# Residue replacements in a nanobody against a bacterial YgjP-like protein

The target was a bacterial YgjP-like metallopeptidase domain-containing protein: MKVKENNEPPVVQLLNNEIVLRVPDGADLETRRSVLQDWYHLQLEMVIPPLITKWESILNVSVRRFSIRSMKTRWGSCTPKTRSIRFNLELVKRAPECLEYIVVHELVHLLEASHNSKFKTLMDRFYPKWKFYRKELRSLPIKA

The starting binder was a nanobody of 112 residues: EVQLVESGGGLVQAGGSLRLSCVASGINVESNPLAWYRQPPGNERDWVATIAILQEFYADSVKGRFTVSRDNAKNTLYLQMNSLEPEDTATYYCWDGMNKIWGQGTLVTVSS

Predicted starting complex, target first:
Amino acid sequence: MKVKENNEPPVVQLLNNEIVLRVPDGADLETRRSVLQDWYHLQLEMVIPPLITKWESILNVSVRRFSIRSMKTRWGSCTPKTRSIRFNLELVKRAPECLEYIVVHELVHLLEASHNSKFKTLMDRFYPKWKFYRKELRSLPIKA
Amino acid sequence: EVQLVESGGGLVQAGGSLRLSCVASGINVESNPLAWYRQPPGNERDWVATIAILQEFYADSVKGRFTVSRDNAKNTLYLQMNSLEPEDTATYYCWDGMNKIWGQGTLVTVSS
């Protein structure tokens, strides 16, 4: 990643397969981090809603709200009582199939709250390669 | 201020190919995640593909047949559509999620 300073509004660009962060002159580390995180957040906002709509229909469940957060120990979480789902911002850096695995995983929690045999049967039925993607995500540090 | 203009639609036989263009102004395609949606006749808009900066995402119905790409010099987003099927008949729209702006659409008709 390259950081370039100018007097224009902050922007993130992809140039020659490199992320270029353009920030105001003298922007501190926290400002640079915030601009980059907002840009990552926007990308997940473009992909997660279509995936939720797809899996709501397939699983016959309803998601009331979702959010995207930096999370230290989990790729996602579900609060079944409120039908609220949280996704880790770091999913933006992972393969599309890993992101979809997490979407399915969290929506299945609306049907089965714990990781018991019923949960695993649902995952086997609806996302058969889920164990492969779970292993992929476990092999990579969240804070990379 | 922000505008998206789609073009390249038309009539094509099943099995054929077509390339759609979305010319952007007021934004930089290099910096903004963009998406393609389509609206089949008499139906709601369906998501087709998203080009995020780090990777690309596709609906299952088009995966392996459609490819999104961009040309930064022309500030243009492309949708390459191969192995077209009659079910791909729709008006195709370019979408900017940051500014919540749709293009006007370009009609693709796939005949059997």
């Amino acid at each position: 990643m390259k950081v370039k300073e100018n007097n224009e509004p902050p922007v993130v660009q992809l140039l020659n397969n490199e992320i270029v962060l353009r920030v105001p002159d003298g922007a501190d580390l926290e400002t640079r981090r915030s601009v980059l995180q907002d840009w990552y957040h926007l990308q997940l906002e473009m992909v997660i809603p279509p995936l939720i709509t797809k899996w709501e229909s397939i699983l016959n469940v309803s998601v009331r709200r979702f959010s995207i957060r930096s999370m230290k120990t989990r790729w996602g979480s579900c609060t079944p009582k409120t039908r609220s789902i949280r996704f880790n911002l770091e999913l933006v850096k992972r393969a599309p199939e890993c992101l979809e695995y997490i979407v399915v995983h969290e929506l299945v929690h609306l049907l089965e709250a714990s990781h018991n045999s019923k949960f695993k049967t649902l995952m086997d039925r609806f996302y058969p390669k889920w164990k492969f993607y779970r292993k992929e995500l476990r092999s990579l540090p969240i804070k990379a | 201020e922000v505008q998206l203009v789609e073009s390249g639609g038309g009539l094509v036989q099943a099995g054929g190919s077509l390339r759609l263009s979305c010319v952007a102004s007021g934004i930089n395609v290099e910096s903004n995640p963009l998406a393609w949606y389509r609206q089949p006749p008499g139906n709601e808009r369906d998501w087709v593909a998203t080009i995020a900066i780090l990777q690309e995402f596709y609906a299952d119905s088009v995966k392996g047949r459609f490819t999104v790409s961009r040309d930064n010099a022309k500030n243009t987003l492309y949708l390459q559509m191969n192995s077209l099927e009659p079910e791909d008949t729709a008006t195709y729209y370019c979408w900017d999620g940051m500014n919540k702006i749709w293009g006007q659409g370009t009609l693709v008709t796939v005949s059997s």

Numbering runs sequentially along each chain, without an antibody scheme. All structures and binding effects were computed, and none was checked by experiment.

The site comprised a helical stretch of the target from W39 to K54, flanked by strand residues V12, Q13, L14 and I19 and by a segment from V92 to E100. The binder's CDR1 met the strands and helix, while CDR2 reached all three regions. Each trial replaced binder residues in the parent, the best design up to that point.

## Trial 1: I to L at position 53, G to L at position 97

Binder I53 lay against target L14, W39 and Q43, its backbone hydrogen bonding to Q43, while binder G97 grazed target L42 and M46. The variant's predicted affinity came out far behind the parent's. No reliable pose emerged to show which replacement was responsible.

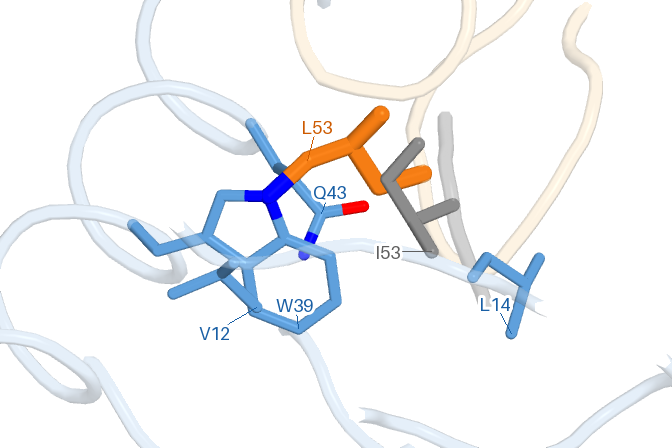
I to L at position 53, with the old side chain gray, the new one orange, and target V12, L14, W39 and Q43 blue. The close-ups each come from a single predicted structure, whose polar contacts are dashed; some don't hold up in repeat predictions, and the text doesn't count them.

## Trial 2: A to G at position 35

Binder A35, in CDR1, only brushed target M46. The replacement was expected to weaken binding and was dropped. Glycine kept that marginal contact, so the cause may have been greater flexibility within the nanobody.

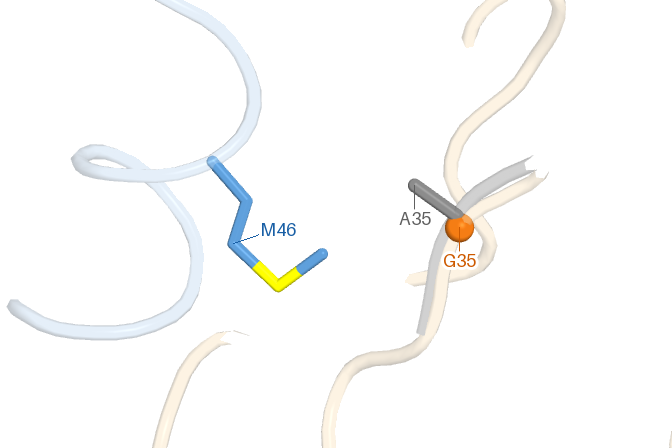
A to G at position 35, beside target M46.

## Trial 3: T to W at position 50, E to W at position 56

Binder T50 rested on target M46 and V47 and hydrogen bonded to the M46 backbone; binder E56 scarcely reached target P96. Predicted binding suffered severely, and the parent was kept. The complex could not be modeled with confidence. An indole may have been too large for the threonine's space, although neither replacement was tested alone.

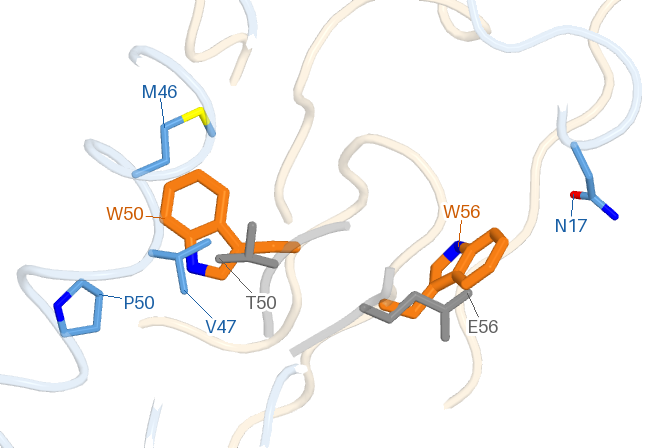
T to W at position 50 and E to W at position 56, with target M46, V47 and P50.

## Trial 4: Q to N at position 55

Binder Q55, in CDR2, hydrogen bonded to the backbone of target V92 and R94. With asparagine, predicted binding went up, and the variant became the parent. N55 kept the bond to target R94 and settled against P96, suggesting that the shorter amide fitted this turn more closely.

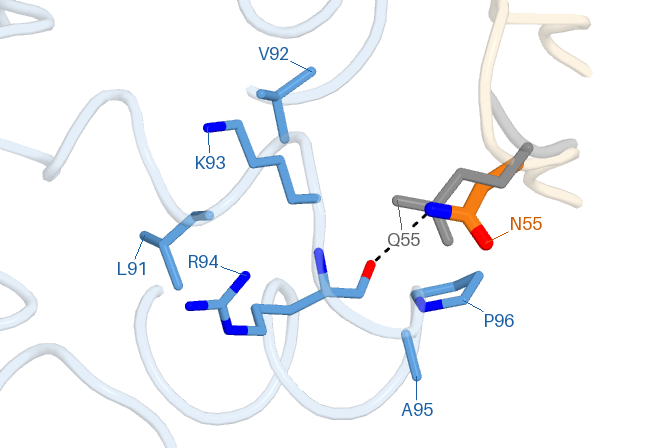
Q to N at position 55, near target V92, R94 and P96.

## Trial 5: L to W at position 54, M to K at position 98

In this parent, binder L54 touched target K93, and binder M98 in CDR3 touched target L42. Computed affinity increased, and both replacements were carried forward.

W54 lay against target I19, W39 and Y40, while K98 still met target L42. Binder S31 shifted its hydrogen bond from the backbone of target V12 to that of L14. The indole plausibly suited the aromatic patch, but its contribution could not be separated from lysine's.

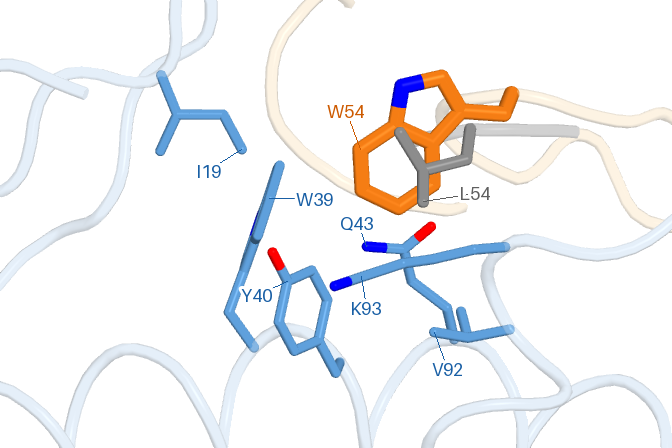
L to W at position 54, near target I19, W39 and Y40.

## Trial 6: N to V at position 55, E to W at position 56

Binder N55 bonded to the target R94 backbone and touched P96, which binder E56 only skimmed. The variant fell behind the parent in predicted affinity. V55 retained the P96 contact, and W56 found no steady partner. Valine's side chain cannot hydrogen bond, which may account for the loss, though tryptophan could have contributed.

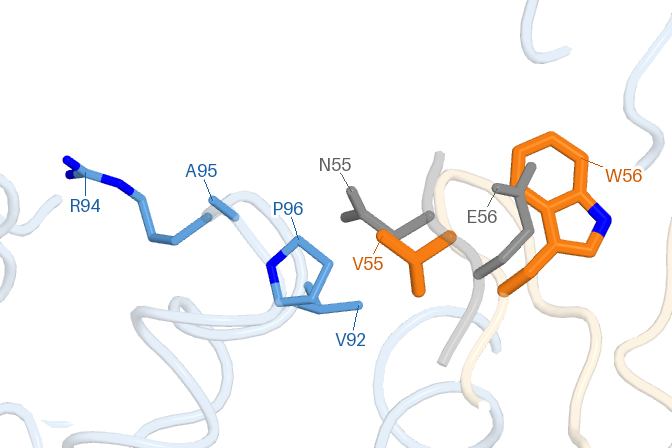
N to V at position 55 and E to W at position 56, near target R94 and P96.

## Trial 7: P to I at position 33, T to S at position 50

Binder P33 sat on target L42, Q43 and M46, and binder T50 engaged target M46 and V47. The pair was expected to weaken binding greatly and was discarded. Serine retains a hydroxyl, but without a dependable pose there was no telling whether its hydrogen bond survived.

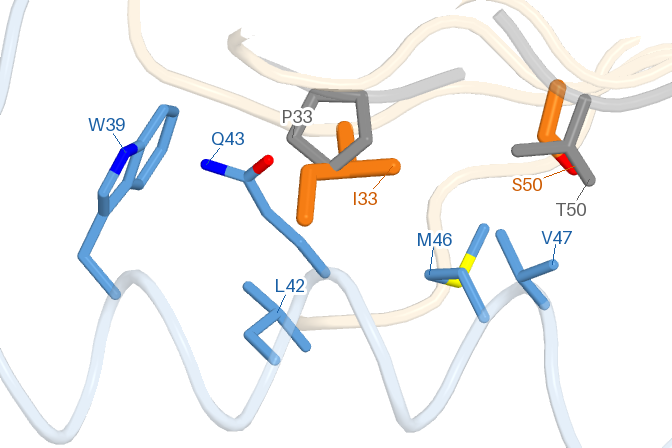
P to I at position 33 and T to S at position 50, with target L42, Q43, M46 and V47.

## Trial 8: P to V at position 33

This replacement altered only the CDR1 proline lying on target L42, Q43 and M46. Modeled binding suffered heavily, so proline stayed. Valine touched the same residues, but binder T50 lost its packing and hydrogen bond with target M46, and binder S31 lost its bond to target L14. Proline's rigid ring probably helped hold these neighboring contacts in register.

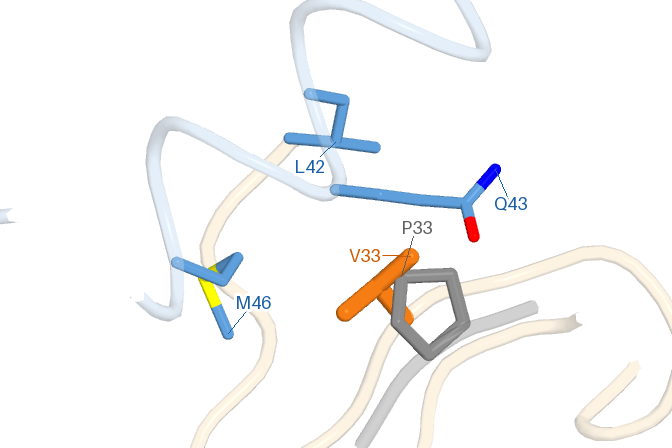
P to V at position 33, against target L42, Q43 and M46.

## Trial 9: N to W at position 55

Binder N55 contacted target P96 and the R94 backbone. With tryptophan, predicted binding stayed about level, and the parent was retained. W55 kept both interactions and added target L44, V47, V92 and L99. The wider contact brought no evident gain, perhaps because the shared backbone hydrogen bond mattered more.

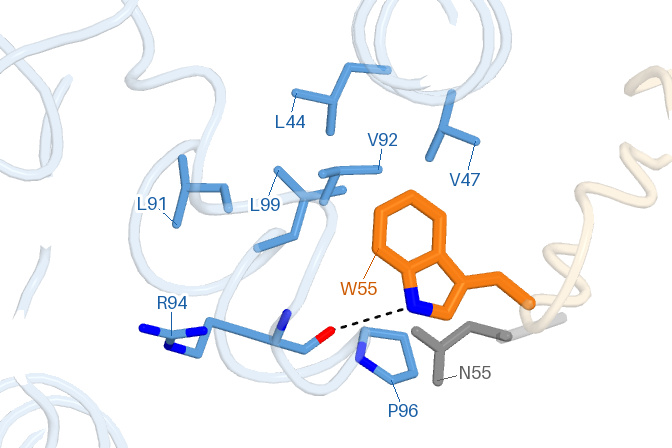
N to W at position 55, among target L44, V47, R94, P96 and L99.

## Trial 10: T to I at position 50

Binder T50 combined packing against target M46 and V47 with a hydrogen bond to the M46 backbone. Computed affinity decreased relative to the parent. Isoleucine, also branched, preserved the packing but lacked the hydroxyl, a likely cause of the decline. Hydrogen bonds from binder S31 and I53 to target L14 and Q43, respectively, also disappeared.

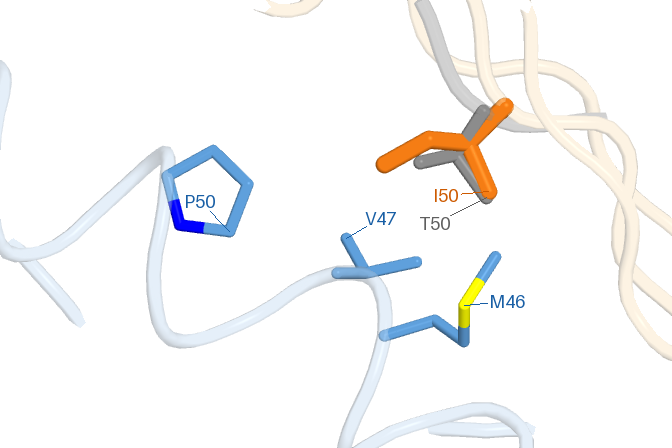
T to I at position 50, beside target M46, V47 and P50.

## Trial 11: P to I at position 33, W to Y at position 54

Binder P33 met target L42, Q43 and M46; binder W54 met target I19, W39 and Y40. In predicted affinity, the variant finished far behind the parent.

I33 added contact with target W39, and Y54 hydrogen bonded to target Y40, but binder T50 lost its bond to target M46. The resemblance to trial 8 suggested that removing proline was the main cost.

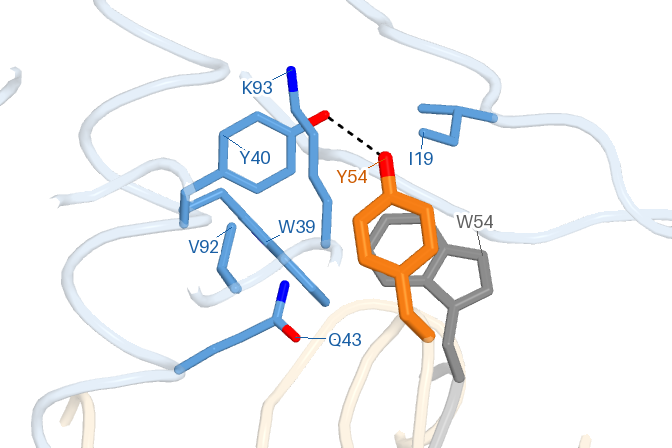
W to Y at position 54, near target I19, Y40 and K93.

## Trial 12: T to M at position 50, W to T at position 54

Binder T50 held target M46 and V47, while binder W54 covered target I19, W39 and Y40. These replacements were expected to weaken binding sharply and were rejected. M50 lay along the helix without the hydrogen bond, and the small T54 merely grazed target V92. Either loss could have mattered.

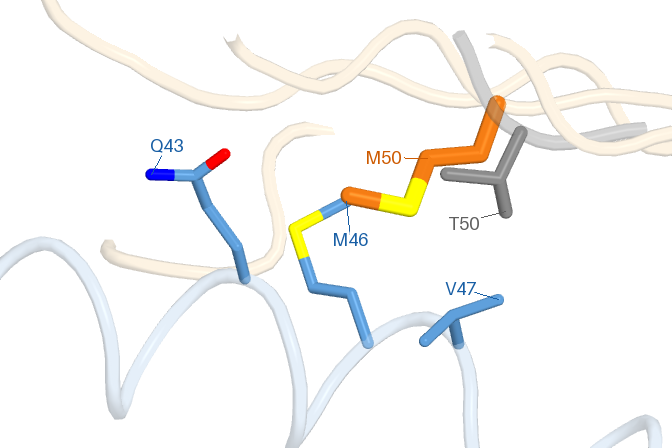
T to M at position 50, against target Q43, M46 and V47.

## Trial 13: S to I at position 31, F to Y at position 57

Binder S31 touched target Q13 and hydrogen bonded to W39 and the L14 backbone; binder F57 covered target V47, P96 and L99. Predicted binding improved, making this variant the parent.

I31 exchanged the bond to target L14 for packing and kept its own backbone bond to W39. Y57 preserved the ring's contacts. Nonpolar contact with the strand may have helped, although neither replacement was isolated.

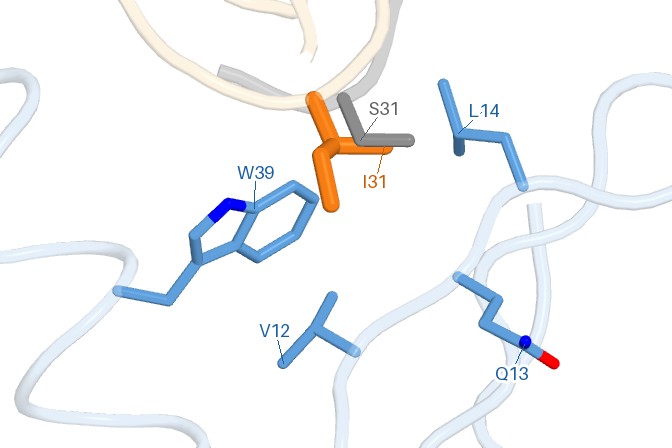
S to I at position 31, near target V12, Q13, L14 and W39.

## Trial 14: T to A at position 50, Y to E at position 57

Binder T50 engaged target M46 and V47, and binder Y57 lay over target V47, P96 and L99. With both replaced, predicted binding went down steeply, and the parent stood.

A50 hardly reached target M46, while E57 touched target V47 and L51. Binder N55 lost its bond to target R94, and binder D60 its salt bridge to target K54. Removing a hydroxyl while bringing charge to a nonpolar patch probably unsettled the wider interface.

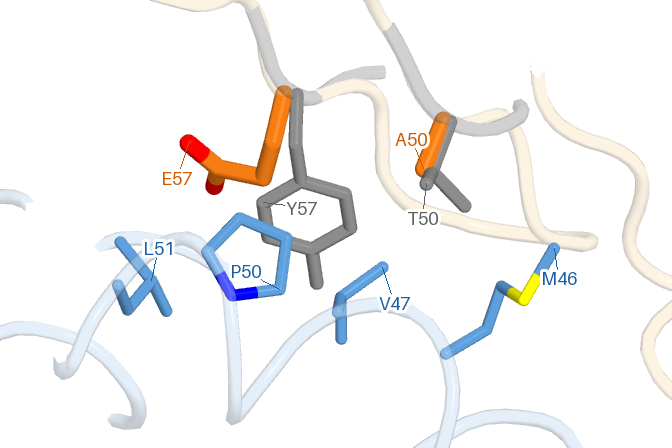
T to A at position 50 and Y to E at position 57, with the old binder superposed on the new pose beside target M46, V47 and L51.

## Trial 15: E to D at position 30, Y to D at position 57

Binder E30 leaned on target L14, and binder Y57 on target V47, P96 and L99. Computed affinity decreased greatly from the parent's. D30 barely reached target L14, D57 only brushed target L51, and binder T50 lost its hydrogen bond. A short carboxylate seemed a poor substitute for the ring, though position 30 may have shared the cost.

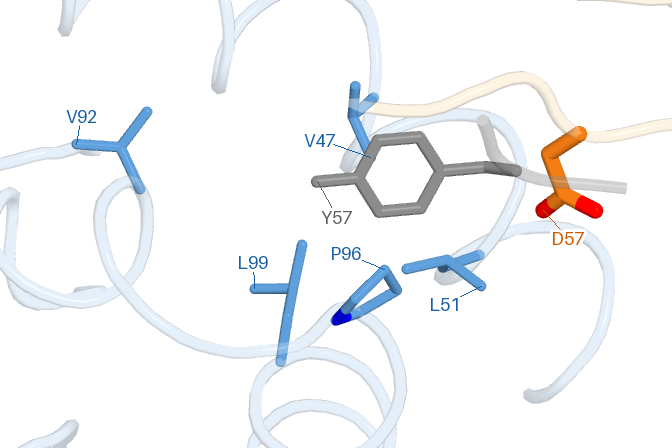
Y to D at position 57, with target V47, L51, P96 and L99.

## Trial 16: Y to N at position 57, W to L at position 95

Binder Y57 spanned target V47, P96 and L99, whereas binder W95 in CDR3 lightly touched target M46. The variant's modeled affinity came out far below the parent's.

L95 packed against target M46, but N57 retained only target V47, and binder T50 and N55 lost their hydrogen bonds. Since asparagine is neutral, losing the ring may be costly even without added charge, although leucine's effect was unresolved.

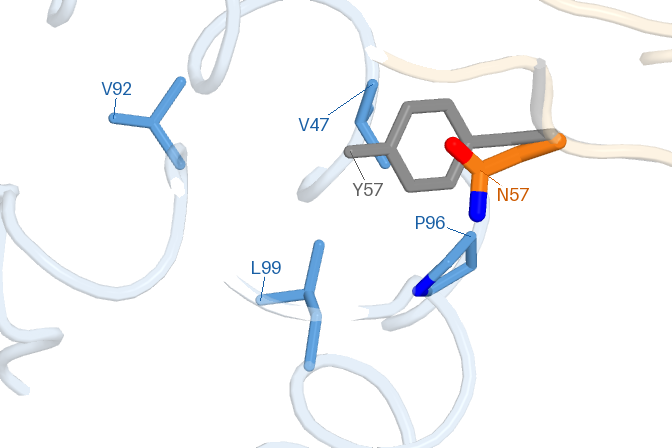
Y to N at position 57, with target V47, P96 and L99.

## Trial 17: P to L at position 33, I to L at position 53

Binder P33 contacted target L42, Q43 and M46; in this parent, binder I53 contacted target M1, W39 and Q43. The leucines were expected to weaken binding drastically and were not kept. No credible pose was available to explain this, though it agreed with earlier trials involving either position.

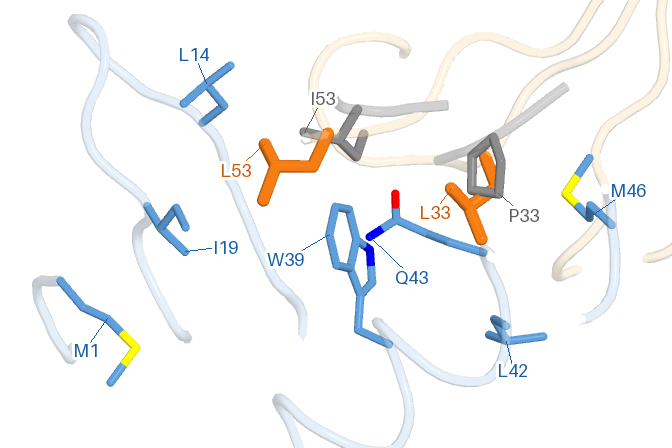
P to L at position 33 and I to L at position 53, near target W39, L42, Q43 and M46.

## Trial 18: I to V at position 31, W to Y at position 54

Binder I31 touched target Q13 and L14, its backbone bonding to W39. Binder W54 now reached target M1, I19, W39, Y40, V92 and K93. Predicted binding improved, and both replacements were adopted.

V31 added packing against target V12 and W39. Y54 hydrogen bonded to target Y40 and lay against Y40, V92 and K93. A closer fit at the strand, the new bond, or both may have helped. Unlike in trial 11, tyrosine here accompanied an intact binder P33.

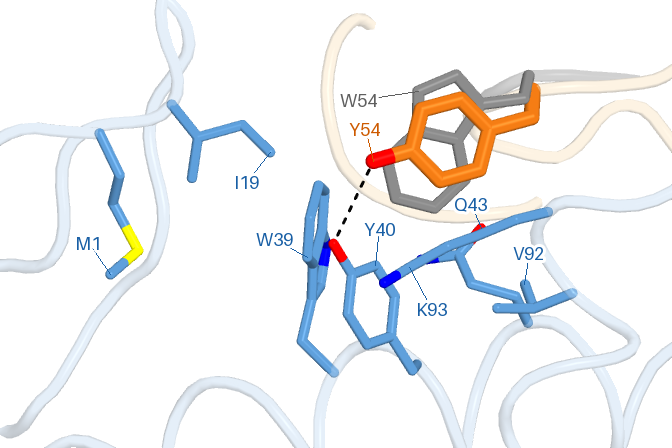
W to Y at position 54, among target W39, Y40, V92 and K93.

## What the target wants from a binder

The best design came from trial 18 and was predicted to bind far better than the start. It carried the new residues V31, Y54, N55, Y57 and K98: EVQLVESGGGLVQAGGSLRLSCVASGINVEVNPLAWYRQPPGNERDWVATIAIYNEYYADSVKGRFTVSRDNAKNTLYLQMNSLEPEDTATYYCWDGKNKIWGQGTLVTVSS

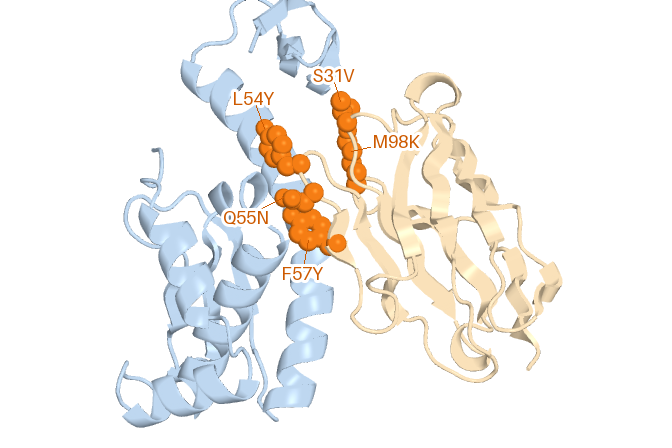
The final complex, with the target pale blue, the binder pale orange, and side chains differing from the start as orange spheres.

Against the target's central helix, the predictions favored a rigid proline at binder position 33 and a threonine at 50, able both to pack and to hydrogen bond to target M46. Single replacements supported both choices, as well as alanine over glycine at 35. At binder position 55, they favored a hydrogen bond to the target R94 backbone, with asparagine ahead of glutamine and tryptophan's bulk adding nothing clear.

Paired replacements gave less certain preferences: a branched nonpolar residue at binder position 31 against the target strand, an aromatic at 54 beside target Y40, and an aromatic at 57 over target V47, P96 and L99. Isoleucine was best retained at 53.

The predictions argued against replacing binder P33 or T50, and against variants with small polar residues at 54 or 57 or acidic ones at 57. They generally favored preserving hydrogen bonds to the backbone of target M46 and R94 over simply adding contacts.